# A nanobody against an anti-sigma factor antagonist

How do you grip a surface made largely of aliphatic side chains, with polar groups scattered among them? Burying greasy surface can drive association but does little to fix orientation, while hydrogen bonds give direction but must compete with water. That was the problem posed by a patch of helices and loops on an anti-sigma factor antagonist from Nitrospirota.

The target sequence: MQVSERQEGDATIVKLEGRFDFANRRVFKDTIDRVQSSSSQRVILDLEGVSFVDSSALGLLVIAHQQFKTRQQRLSLAHPQPYVRQVLELANVPKMIPVYSTVREAVAAAGEAMTAVR

The starting nanobody: QVQLVESGGGLVQPGGSLRLSCAASGSISSIDIIGWYRQAPGEQRESVASMFSDGLLLYADSVKGRFTISRDNAKNTVALQMNSLKPEDTAVYYCHALIIRTYRPPQYWGQGTQVTVSS

All structures and binding verdicts here were computed from modelled interfaces, not measured. Numbering runs sequentially along each chain, without an antibody scheme.

## CDR3 and the helical face

The first mutant, I100→V in the binder's CDR3, was a poorer predicted binder than the start. Isoleucine had rested against target D54, S55 and V87, and with valine no reliable pose emerged. Valine keeps the branching but is one carbon smaller, so that extra reach probably mattered.

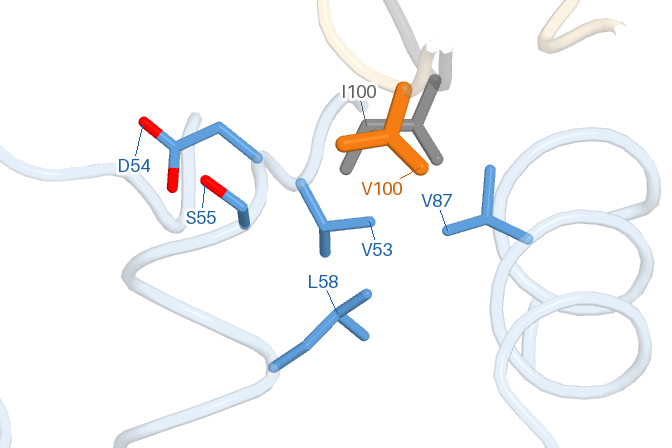
I100→V laid onto the earlier pose, with the old side chain gray, the new one orange, and target residues including D54, S55 and V87 blue. Each close-up shows one of several predicted models, with close polar atoms joined by dashes; the text counts only contacts that most of the models share.

H96→Y, again made on the starting design, was predicted to be harmful. The histidine had only grazed target L90, yet the mutant could not be placed with confidence. So faint a contact did not explain the loss.

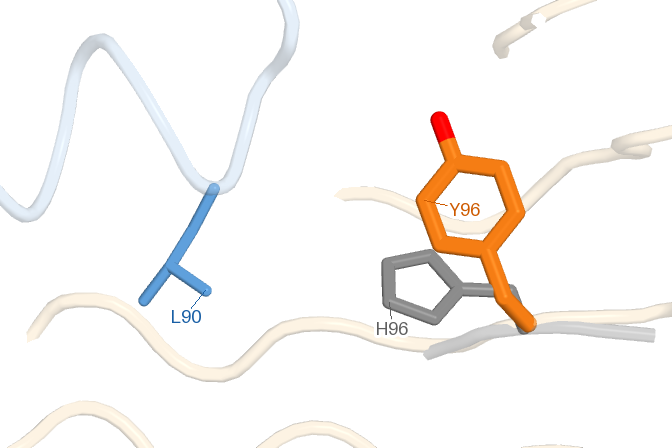
H96→Y beside target L90.

With L98→S, the nanobody was predicted to bind more weakly. Leucine had covered target L90 and A91, and the serine mutant had no convincing pose. A small hydroxyl-bearing side chain was presumably a poor cover for that hydrocarbon surface.

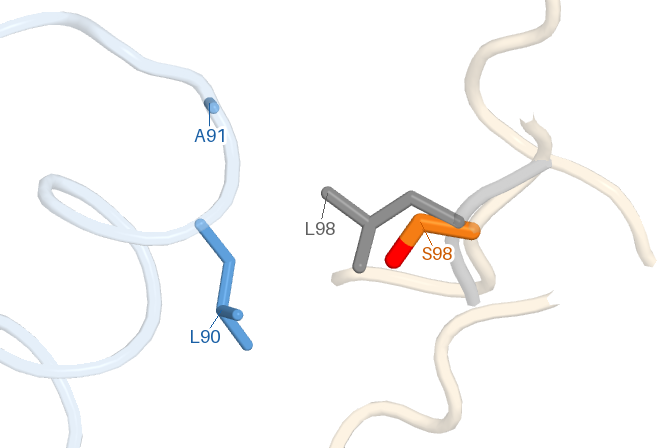
L98→S laid onto the earlier pose, with target L90 and A91.

## The tip of CDR3

Y103→G was predicted to be helpful and became the best design so far. Tyrosine had made no lasting contact, whereas glycine brushed target Y83 and Q86. Elsewhere, binder D32 gained a hydrogen bond to target S55, while binder F52 lost its packing against that serine. Glycine allows unusual backbone angles, which may have let the loop and the wider interface resettle.

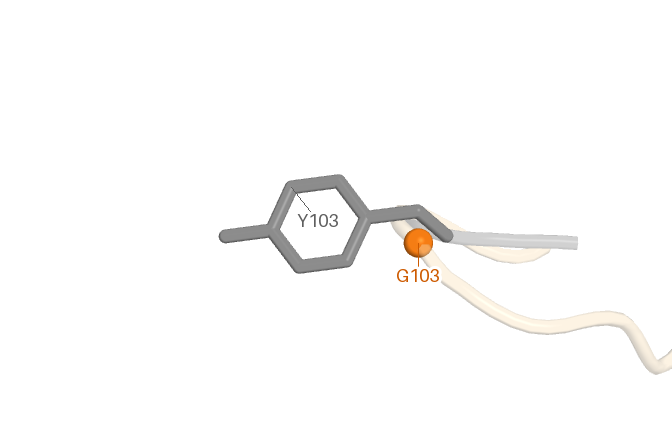
Y103→G, with no target residue near enough to be drawn.

Adding P105→A gave a better predicted binder, and this mutation was also kept. Proline had packed against target Y83, Q86 and L90, while alanine only skimmed Y83, V87 and L90. Binder I100 lost its packing with target S55, as did binder T102 with target F52, but binder R104 gained a backbone hydrogen bond to target Y83. Removing the proline ring plausibly freed the backbone to make that trade.

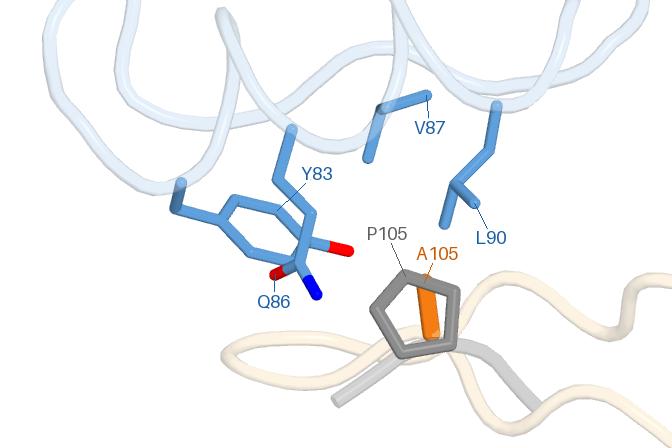
P105→A with target Y83, Q86, V87 and L90.

On this double mutant, R101→W was predicted to be severely damaging. Arginine had made a backbone hydrogen bond to target Y83, and tryptophan left no trustworthy pose. A backbone bond does not itself require arginine, so the cause was unclear, though the bulky ring may have distorted the loop.

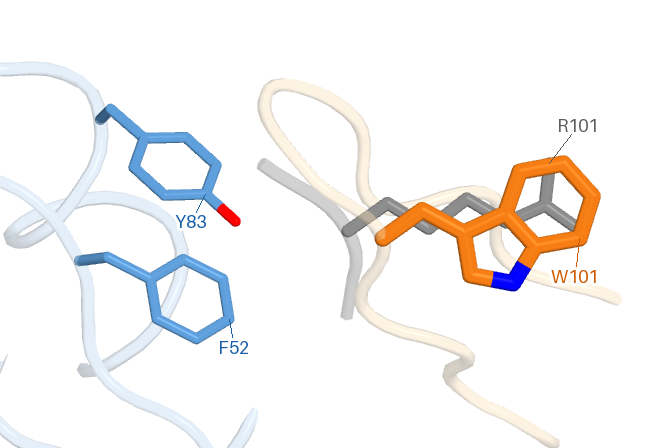
R101→W laid onto the earlier pose, with target F52 and Y83.

## CDR2 and CDR3 across the helices

Over in CDR2, the L56→V mutant was predicted to bind more tightly. Leucine had lain against target G59 and V62. Valine kept those contacts and added I63, while binder F52 gained packing on target V62. The shorter side chain may have let CDR2 sit closer to the helix, where G59 has no side chain in the way. The best design so far now carried Y103→G + P105→A + L56→V.

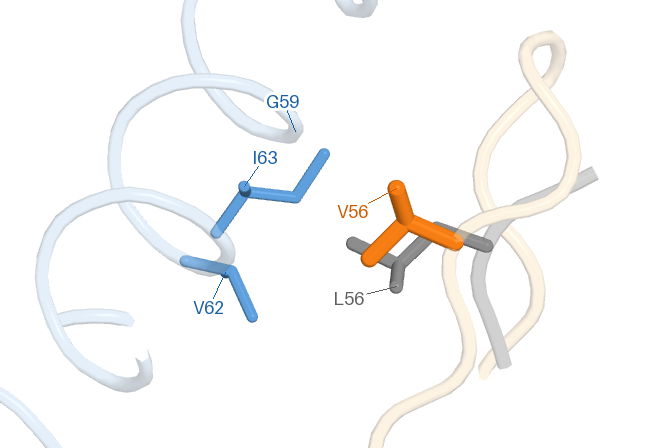
L56→V with target G59, V62 and I63.

L98→R made a far poorer predicted binder and was dropped. Where leucine had leaned on target L90, arginine yielded no dependable pose. Burying a charge against hydrocarbon is costly, a likely reason for the loss.

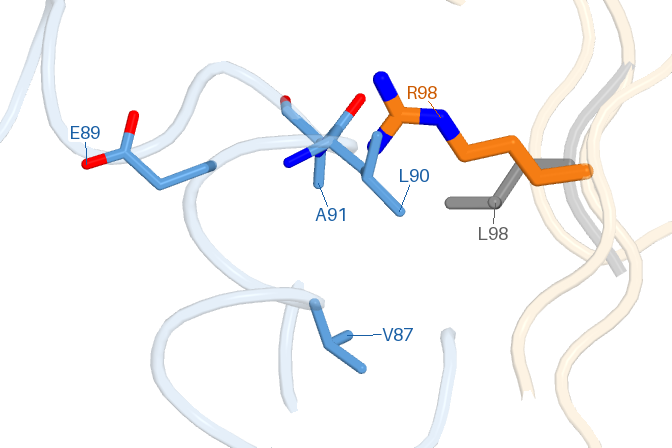
L98→R laid onto the earlier pose, with target V87, E89, L90 and A91.

G103→L was predicted to be very harmful, so glycine stayed. Its light touch on target Y83 gave way to leucine packing against target Q66, with the nanobody docked differently. Since tyrosine had also fared worse than glycine, this position seemed to need smallness or backbone freedom.

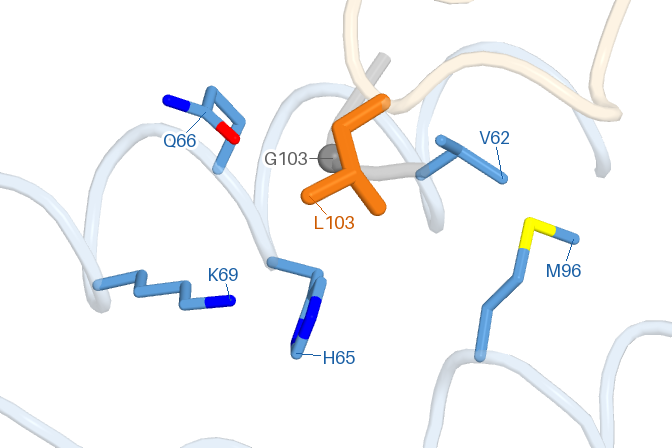
G103→L with the old binder laid onto the new pose, near target H65, Q66 and K69.

The binder's L58→M was predicted to be harmless, but brought no clear gain and was not kept. Leucine had contacted target M96, and methionine reached V62 and N92 as well. Touching more residues did not mean a better interface, perhaps because a flexible chain costs more to hold still.

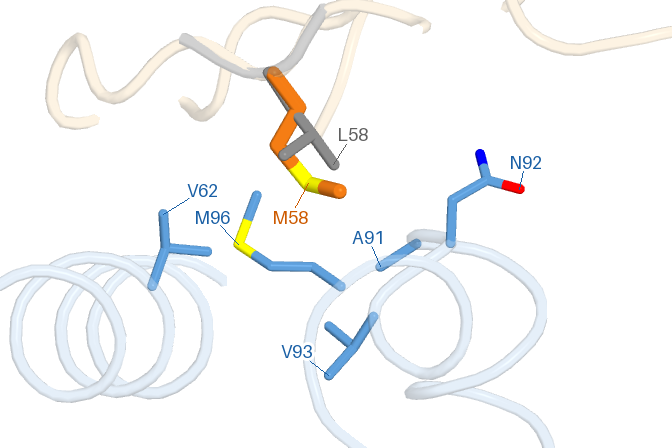
Binder L58→M with target V62, N92 and M96.

## Polar positions in CDR3 and CDR1

R104→N was predicted to be tolerated, leaving the best design so far unchanged. Both residues made the backbone hydrogen bond to target Y83. That suggested the main chain did the work here, with side-chain length and charge mattering little.

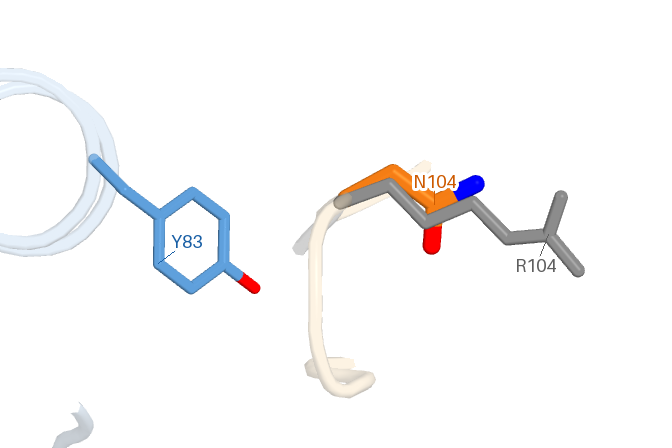
R104→N beside target Y83.

In CDR1, D32→L was predicted to be damaging and was discarded. Aspartate had nestled against target S55 and hydrogen-bonded to it, whereas leucine met target A91 in a different pose. A leucine side chain cannot accept a bond from a hydroxyl, so an orienting contact was probably lost.

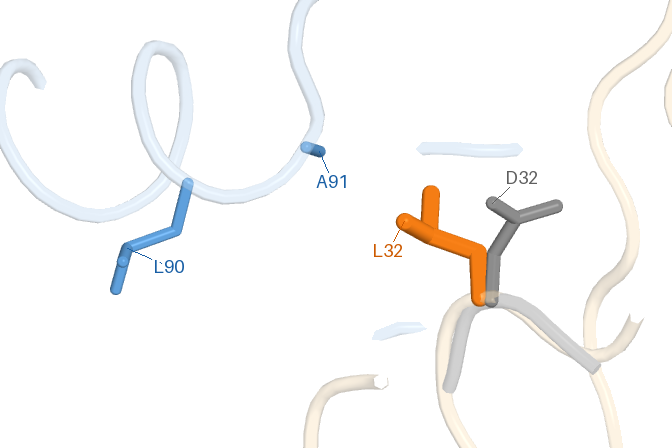
D32→L with the old binder laid onto the new pose, near target L90 and A91.

Predicted binding was about the same after T102→S, and threonine was retained. It had lightly touched target R19, F52 and Y83, and serine still brushed F52 and Y83. The extra methyl group apparently contributed little.

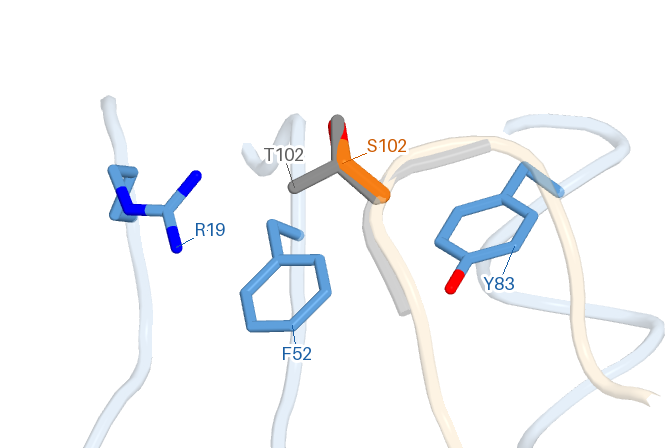
T102→S with target R19, F52 and Y83.

## Aliphatic positions in CDR2 and CDR3

The binder's L58→T mutant was predicted to bind more weakly than the best design so far. Leucine's contact with target M96 disappeared, threonine found no stable partner, and the pose changed. Set beside methionine, this suggested that the position needed a nonpolar side chain with enough reach.

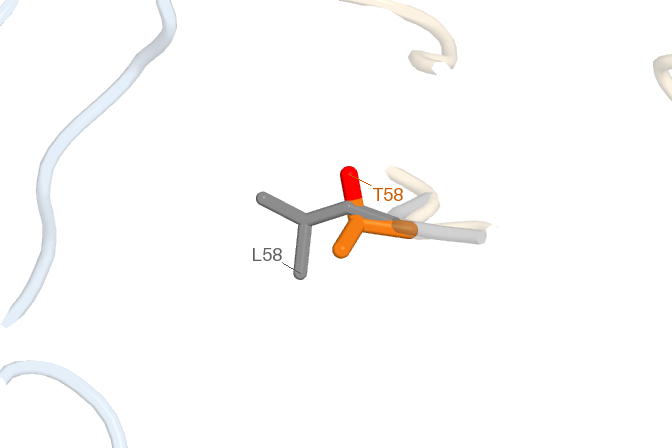
Binder L58→T with the old binder laid onto the new pose and no target residue near enough to be drawn.

V56→Y produced a much poorer predicted binder. Valine had fitted against target G59, V62 and I63, but tyrosine lay on target Q86 and L90 in a rearranged complex. Valine, leucine and tyrosine fared worse in order of size, consistent with tight space against the helix.

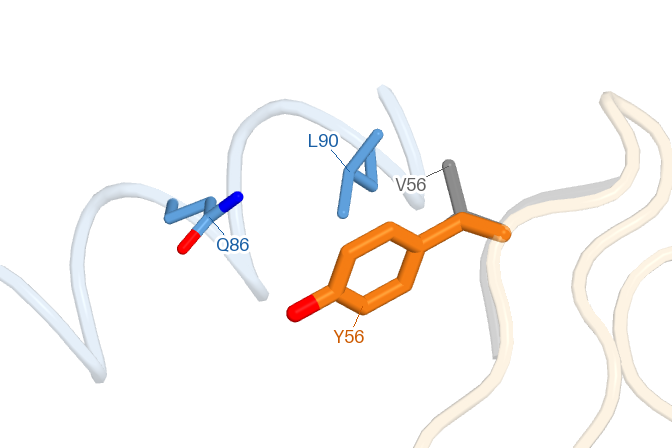
V56→Y with the old binder laid onto the new pose, near target Q86 and L90.

L98→W, also made on the triple mutant, was predicted to be highly damaging. Leucine had sat against target L90, and with tryptophan no credible pose was found. The indole was probably too large to fit, however hydrophobic it was.

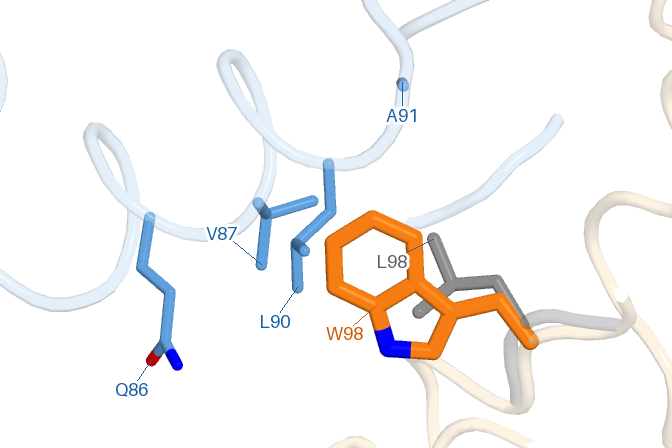
L98→W laid onto the earlier pose, with target Q86, V87, L90 and A91.

L98→F was predicted to be harmful, though less so than tryptophan. Phenylalanine kept the contact with target L90 and added A91, so contacts alone did not explain the result. With serine, arginine and both aromatics trailing leucine, shape seemed to matter along with greasiness.

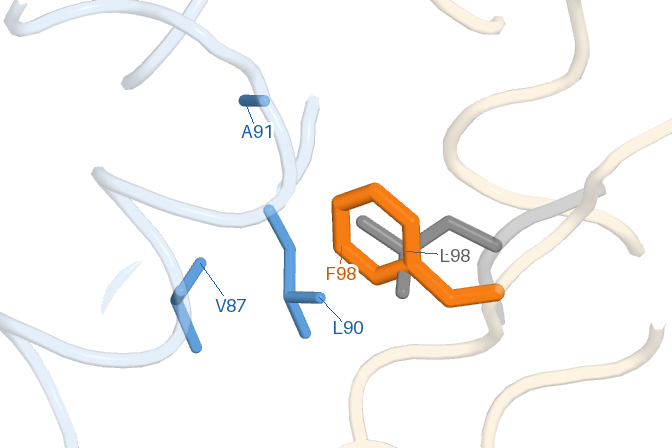
L98→F with target V87, L90 and A91.

## The whole interface

The best design overall carried L56→V + Y103→G + P105→A. It was a far better predicted binder than the start, although confidence in its modelled interface was moderate.

Its sequence: QVQLVESGGGLVQPGGSLRLSCAASGSISSIDIIGWYRQAPGEQRESVASMFSDGVLLYADSVKGRFTISRDNAKNTVALQMNSLKPEDTAVYYCHALIIRTGRAPQYWGQGTQVTVSS

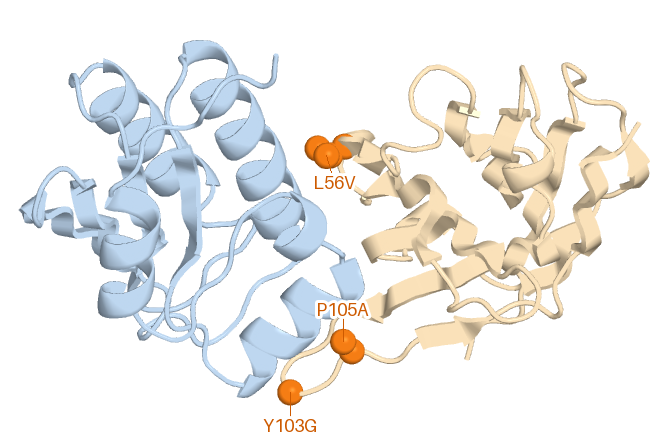
The final complex, with the target pale blue, the binder pale orange, and the side chains changed by L56→V + Y103→G + P105→A as orange spheres.

So what did this target want? The predictions favored nonpolar side chains of well-matched size: a compact valine at binder position 56 against target G59, V62 and I63, leucine or methionine at 58 against target M96, leucine at 98 against target L90, and isoleucine at 100 against target F52, D54 and V87. Binder I33, F52 and Q107 added packing but were never varied.

Around that packing, the predictions favored keeping hydrogen bonds. Binder D32 and the untested S53 engaged target S55, and the likewise untested framework residues Y37 and S47 engaged target N92. Binder positions 101 and 104 made backbone bonds to target Y83, in a loop that did best with glycine at 103 and alanine at 105.

The predictions argued against bulk at binder positions 56 and 103, tryptophan at 101, polar or aromatic residues at 98, shorter side chains at 58 and 100, and a greasy replacement for D32.